# Fitting a nanobody to a bacterial 4Fe-4S ferredoxin-type domain

A small, cysteine-rich protein offers a binder little to hold. On this target, a bacterial 4Fe-4S ferredoxin-type domain-containing protein, the site combined short helices with loops rich in cysteine and glycine. The chemical problem was to cover nonpolar surface without leaving polar groups buried and unpaired.

Target sequence: MKNKTAKPKIDIERCKGCLLCVSVCPGKALALSGELNERGLRYVILKDTDKCTGCGMCALVCPDCAIEIKS

Starting nanobody (VHH): QVQLVESGGGLVQAGGSLRLSCAASGSISIIALMGWYRQAPGKERELVAAINSRGKTKYADSVKGRFTISRDNAKNTVYLQMNSLKPEDTAVYYCNFWDLYADGGEYRFDIYWGKGTPVTVSS

All structures and binding effects described here came from calculation, with no measurement behind them. Residues are numbered sequentially along each chain, not by an antibody scheme. Every mutation was in the nanobody, and each round was compared with the parent sequence, the best design up to that point.

## Round 1: Y107I and F109L

Aliphatic residues replaced two CDR3 aromatics, Tyr107 and Phe109, whose contacts were unknown because the starting design could not be placed reliably on the target. Predicted binding was reduced. The variant's placement was also uncertain, leaving no structural explanation.

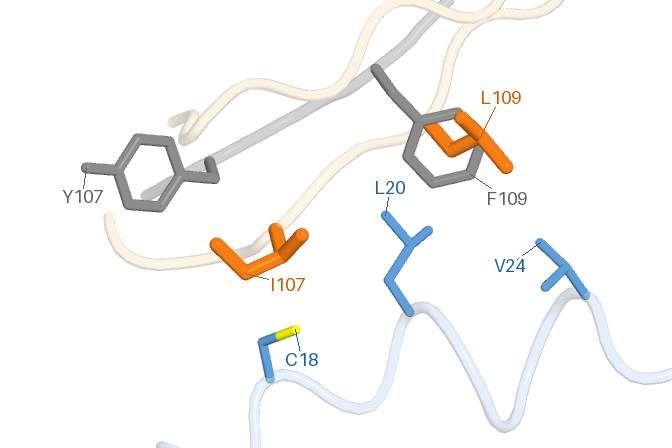
Y107I and F109L near target Cys18, Leu20 and Val24, with the old binder laid onto the new pose; in the close-ups, old side chains are gray, new ones orange and target residues blue. In every panel, a dashed line is a polar contact in that particular model; the description keeps to bonds found in a majority of the models.

## Round 2: L100P

Leu100 in CDR3, also without assignable contacts, became proline. The calculation disfavored the change. Proline restricts the backbone and might have distorted the loop, but there was no trustworthy pose to check.

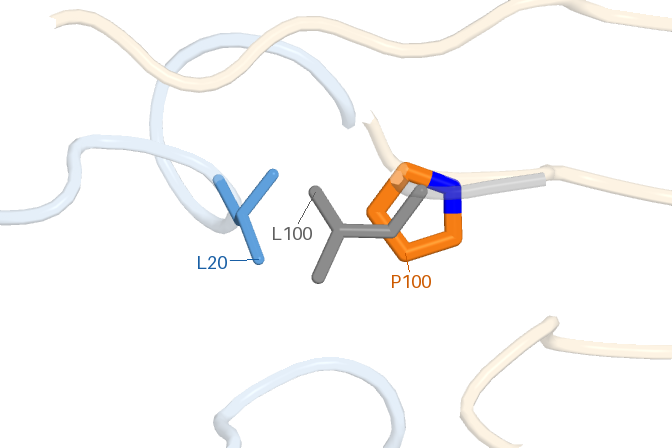
L100P near target Leu20, with the old binder laid onto the new pose.

## Round 3: K58R and W98Y

Lys58 in CDR2 became arginine and Trp98 in CDR3 became tyrosine; neither had established partners. The pair gave a predicted gain and entered the parent sequence.

A credible pose now emerged. Arg58 hydrogen-bonded to the backbone of target Cys55 and lay against Cys55 and Met57, while Tyr98 rested on target Leu20 and Val24. Arginine is well suited to reaching backbone carbonyls, and an aromatic ring to covering aliphatic side chains, but this round could not divide the credit.

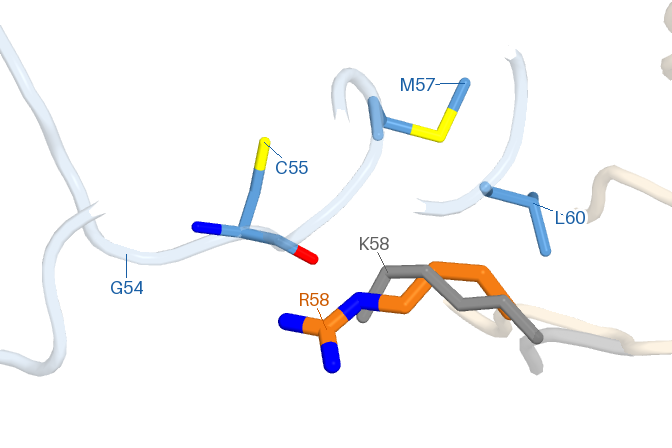
K58R beside target Gly54, Cys55, Met57 and Leu60.

## Round 4: Y98L and Y107F

Leucine replaced Tyr98, which covered target Leu20 and Val24, and phenylalanine replaced Tyr107, which lay against target Lys16 and Cys18. A large predicted loss followed, and the pose became uncertain. Both hydroxyls and one ring had been removed together, so the cause was ambiguous.

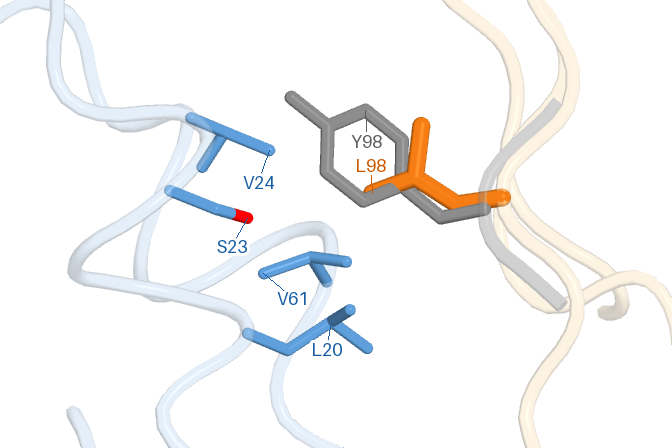
Y98L beside target Leu20, Ser23, Val24 and Val61.

## Round 5: R58D and Y98S

Arg58, bonded to the target's Cys55 backbone, became aspartate, and Tyr98, on target Leu20 and Val24, became serine. This variant ranked far lower and had no dependable pose. Aspartate cannot ordinarily donate a hydrogen bond and serine covers little surface, so either could have contributed.

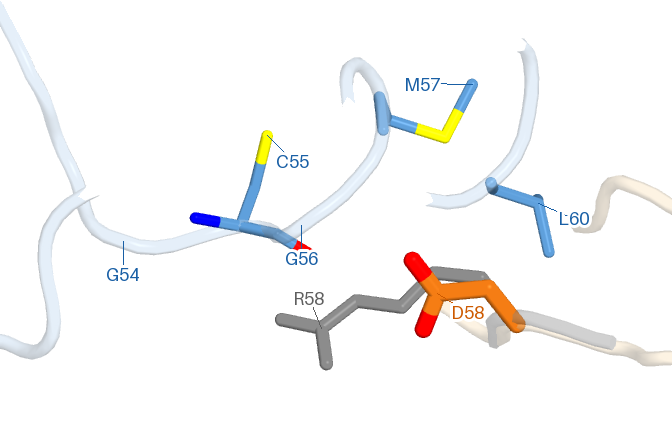
R58D near target Cys55, Gly56 and Met57, with the variant laid onto the earlier design's pose.

## Round 6: Y98W and Y107F

Tyr98, over target Leu20 and Val24, reverted to tryptophan, while Tyr107, beside target Lys16 and Cys18, became phenylalanine. Predicted binding was sharply reduced, and the placement was again unreliable. Tryptophan may have fitted poorly, although Y107F could also have been responsible.

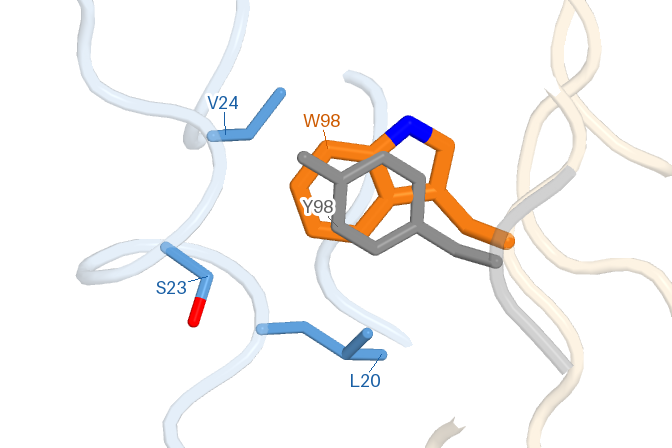
Y98W beside target Leu20, Ser23 and Val24.

## Round 7: Y98F

This mutation removed only the hydroxyl of Tyr98, keeping the ring that met target Leu20 and Val24. It was computed to be unfavorable, and no convincing pose remained. The hydroxyl therefore seemed to matter, although the parent's contacts showed no hydrogen bond from it to the target that would explain why.

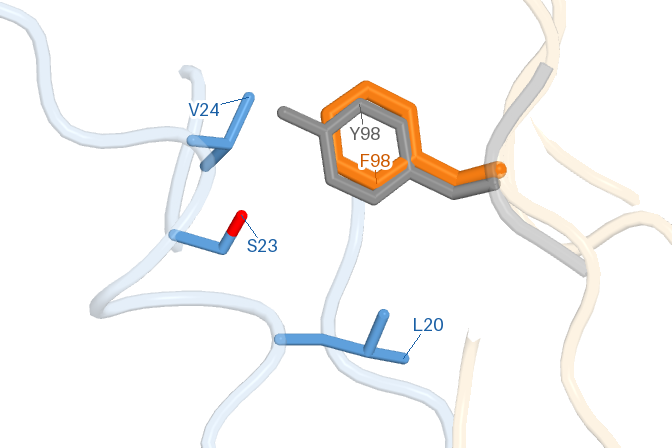
Y98F beside target Leu20, Ser23 and Val24.

## Round 8: F109H

Histidine replaced Phe109, which lay across target Leu19, Leu20 and Ser23. Predicted binding improved, and the mutation was carried forward.

His109 kept those contacts and added hydrogen bonds to target Ser23 and the Cys18 backbone. Nearby, binder Tyr98 now reached Ser23, and binder Leu100 reached Cys18. The imidazole probably suited this mixed surface because it could pack as a ring while pairing with polar groups through its nitrogens.

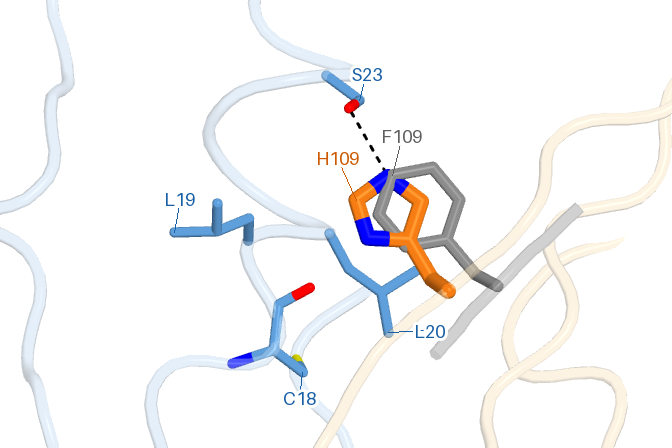
F109H beside target Cys18, Leu19, Leu20 and Ser23.

## Round 9: A32N

Ala32 in CDR1, which only grazed target Leu20 and Val61, became asparagine. Predicted binding was essentially unchanged, so the parent sequence was kept.

Asn32 packed against Leu20 and hydrogen-bonded to the Val61 backbone, and binder Leu100 picked up target Lys16. The cost of taking an amide out of water may have offset the new contacts.

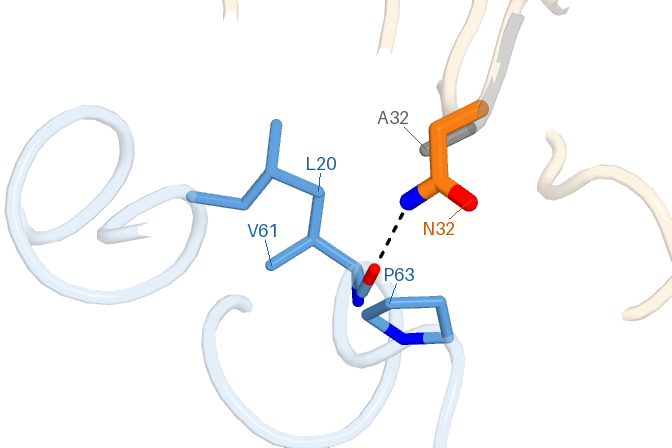
A32N beside target Leu20, Val61 and Pro63.

## Round 10: A32E

The same Ala32, at the fringe of target Leu20 and Val61, became glutamate. The calculation favored this variant, which became the parent sequence.

Glu32 lay against target Leu20 and Pro63 without forming a salt bridge. Its methylenes perhaps supplied packing that alanine could not, while its greater length than asparagine let the polar tip stay in water.

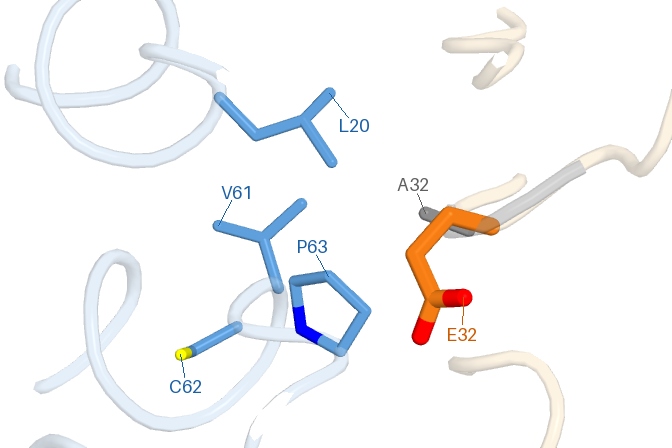
A32E beside target Leu20, Val61, Cys62 and Pro63.

## Round 11: E106S

Glu106 in CDR3, which formed a salt bridge with target Arg42, became serine. The result was a predicted loss. Short and neutral, Ser106 made no lasting contact with the target, suggesting that the charge pair had been useful.

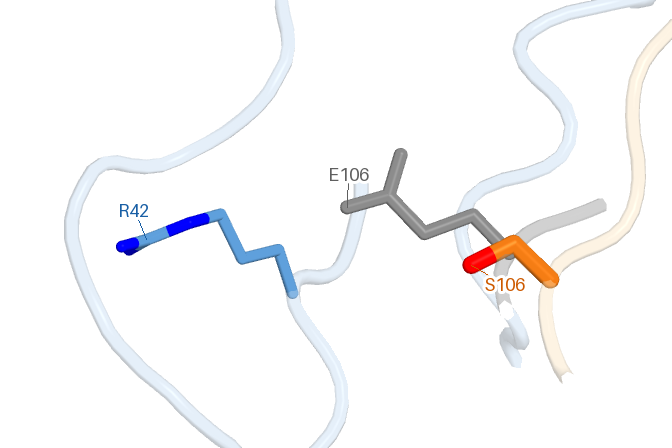
E106S near target Arg42.

## Round 12: E32D and L33F

In CDR1, Glu32, against target Leu20 and Pro63, was shortened to aspartate, and Leu33, against target Leu60 and Val61, was enlarged to phenylalanine. The pair was computed to be strongly unfavorable, leaving the pose in doubt. A carboxylate drawn closer to nonpolar surface or a crowded ring could each account for this.

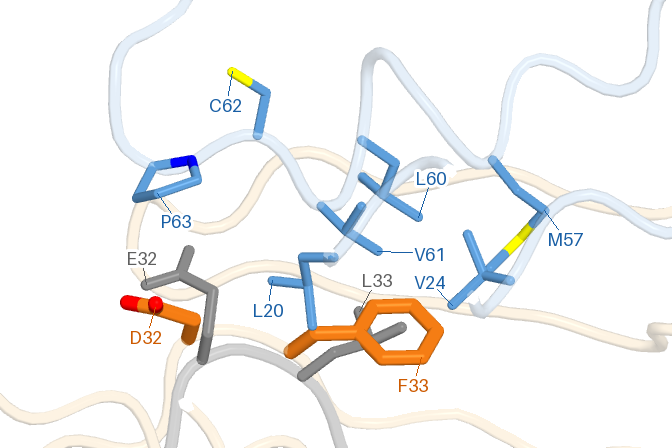
E32D and L33F near target Leu20, Leu60, Val61 and Pro63.

## Round 13: R54Y and E106Q

Tyrosine replaced CDR2 Arg54, which hydrogen-bonded to the target's Cys62 backbone, and glutamine replaced Glu106, the partner of target Arg42. The variant ranked lower.

Tyr54 merely brushed target Pro63 and Cys65, and Gln106 found no stable partner. Losing either the backbone bond or the salt bridge could have been the cause.

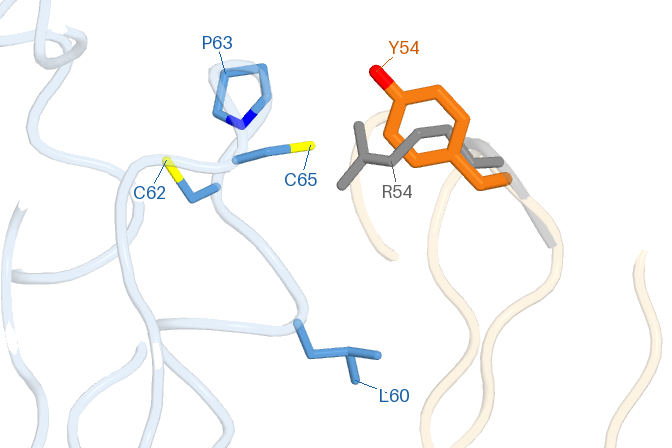
R54Y beside target Leu60, Cys62, Pro63 and Cys65.

## Round 14: E106Y

Glu106, paired with target Arg42, was exchanged for tyrosine. Predicted binding fell, and the ring made no persistent target contact. Small, amide and aromatic replacements had all lost the interaction, pointing to negative charge as the likely requirement.

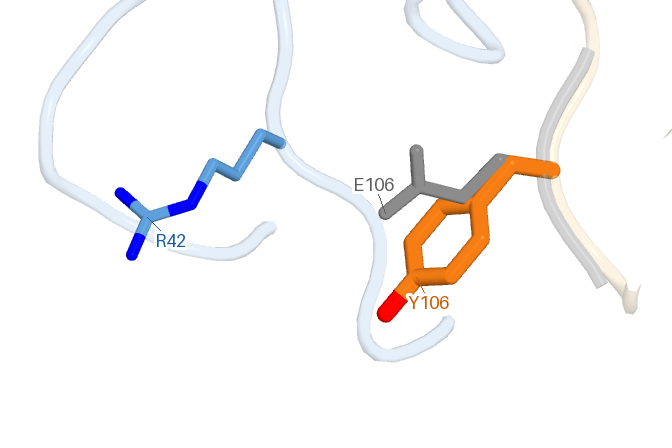
E106Y near target Arg42.

## Round 15: L33F and D99L

Leu33, on target Leu60 and Val61, became phenylalanine, and CDR3 Asp99, which scarcely reached target Leu20, became leucine. The predicted loss was large, with no reliable pose. L33F was shared with round 12, which cast suspicion on the bulkier ring, but it was never tested alone.

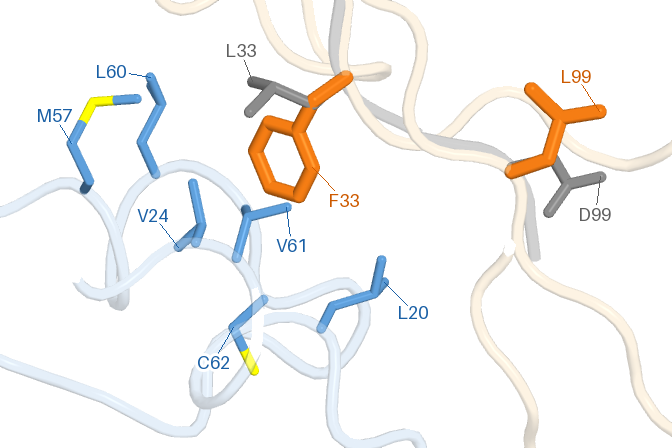
L33F and D99L near target Leu20, Val24, Leu60 and Val61, with the variant laid onto the earlier design's pose.

## Round 16: H109Y

Tyrosine replaced His109, which covered target Leu19, Leu20 and Ser23 and hydrogen-bonded to Ser23 and the Cys18 backbone. The calculation strongly disfavored it.

Tyr109 kept the packing but lost the hydrogen bonds. Together with the earlier phenylalanine, this suggested that the position needed polar atoms within the ring; a distant hydroxyl did not substitute.

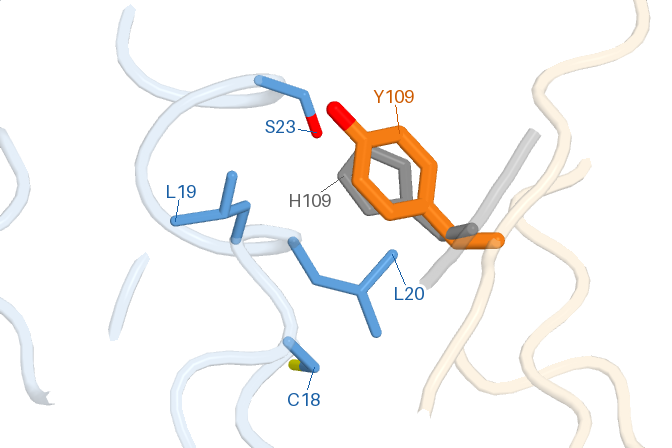
H109Y beside target Cys18, Leu19, Leu20 and Ser23.

## Round 17: I28L and I30S

Ile28 and Ile30 in CDR1, neither in steady contact with the target, became leucine and serine. The variant ranked higher, and both mutations joined the parent sequence. The new residues also stayed clear of the target, so contacts did not explain the gain; an effect on loop shape was one possibility.

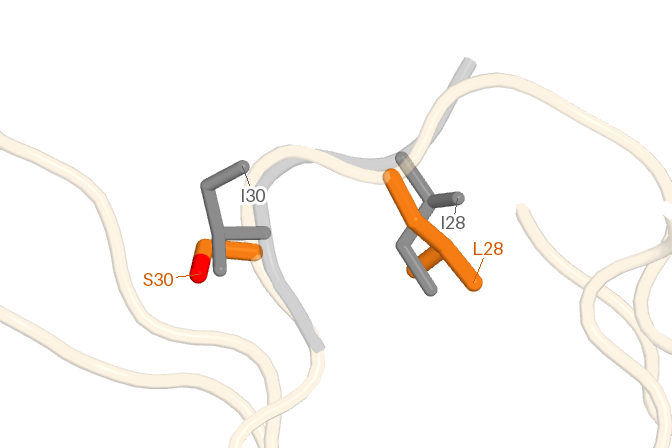
I28L and I30S, with no target residue close enough to be drawn.

## Round 18: R58Y

Arg58, now lying along target Cys55 and Gly56 and still bonded to the Cys55 backbone, became tyrosine. Predicted binding stayed about level, and arginine was retained.

Tyr58 hydrogen-bonded to target Lys2 and packed against Lys2 and Met57, while binder Ala50 lost its contact with Met57. One set of interactions apparently compensated for another.

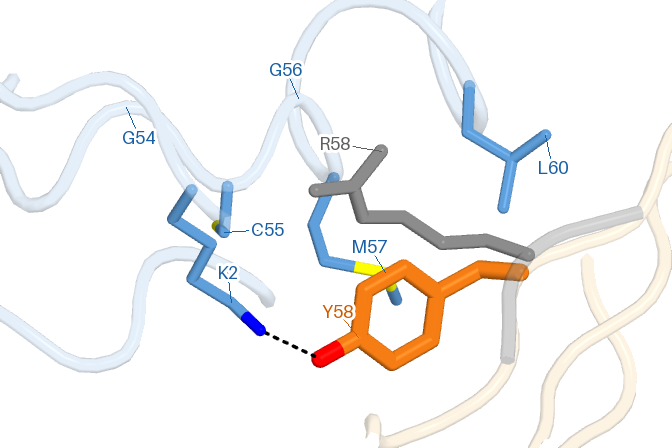
R58Y beside target Lys2, Cys55, Gly56 and Met57.

## Round 19: A50F and R58S

In CDR2, Ala50, against target Met57, became phenylalanine, and Arg58, on target Cys55 and Gly56, became serine. The combination was computed to be unfavorable.

Phe50 still met Met57 but found no new partner, and Ser58 only skimmed target Met57 and Leu60. Serine was probably too short to replace arginine, though the added bulk at position 50 may also have contributed.

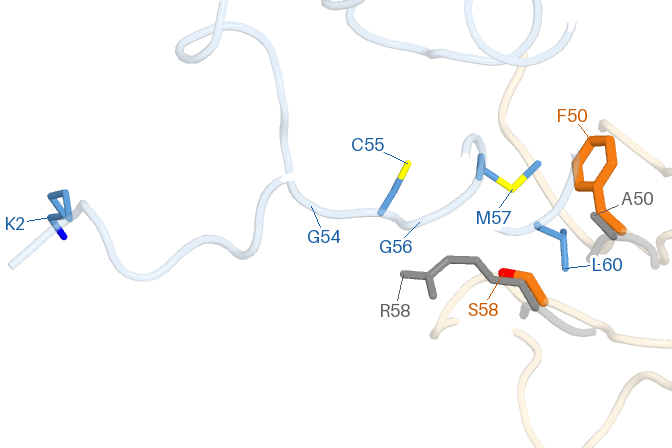
A50F and R58S near target Cys55, Gly56, Met57 and Leu60.

## The final design

The best design overall came from round 17 and carried I28L, I30S, A32E, K58R, W98Y and F109H. It ranked far above the starting nanobody, and its interface was predicted with confidence.

Final sequence: QVQLVESGGGLVQAGGSLRLSCAASGSLSSIELMGWYRQAPGKERELVAAINSRGKTRYADSVKGRFTISRDNAKNTVYLQMNSLKPEDTAVYYCNFYDLYADGGEYRHDIYWGKGTPVTVSS

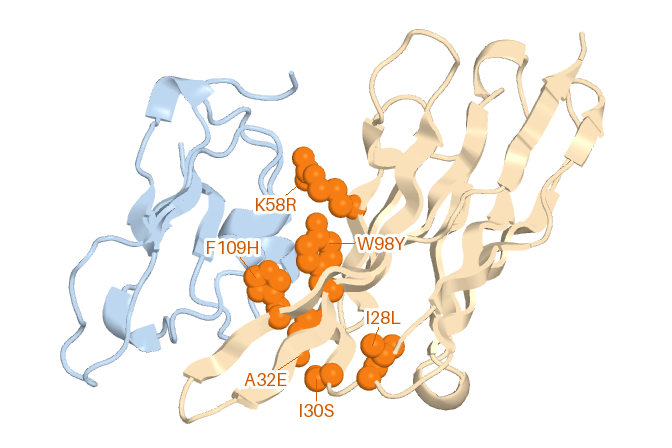
The whole final complex, with the target pale blue, the binder pale orange and side chains that differ from the start as orange spheres.

## What this target wanted from a binder

The predictions favored covering the target's nonpolar side chains while hydrogen-bonding to the backbone beside them. Around target Leu20, CDR3 supplied Tyr98, preferred over phenylalanine, and His109, whose ring both packed and bonded to Ser23 and the Cys18 backbone. Binder Leu100 and Tyr107 extended this surface toward target Cys18, and Glu32 spanned target Leu20 and Pro63.

On the other side, binder Leu33 covered target Leu60 and Val61, while Ala50 and framework Leu47 met target Met57. Binder Asn52, Arg54 and Arg58 bonded to the target backbone at Leu60, Pro63 and Cys55, respectively, Arg54 having shifted from Cys62. Position 58 appeared to need a long side chain able to hydrogen-bond, with tyrosine about equal to arginine. Glutamate was favored at 106, although its salt bridge to target Arg42 was not among the final model's contacts.

The calculations argued against replacing Tyr98 or His109, even with similar rings, and against neutralizing Glu106. Phenylalanine at 33, 50 or 107 and short residues at 58 were weaker warnings, since each was disfavored only in combination with another mutation.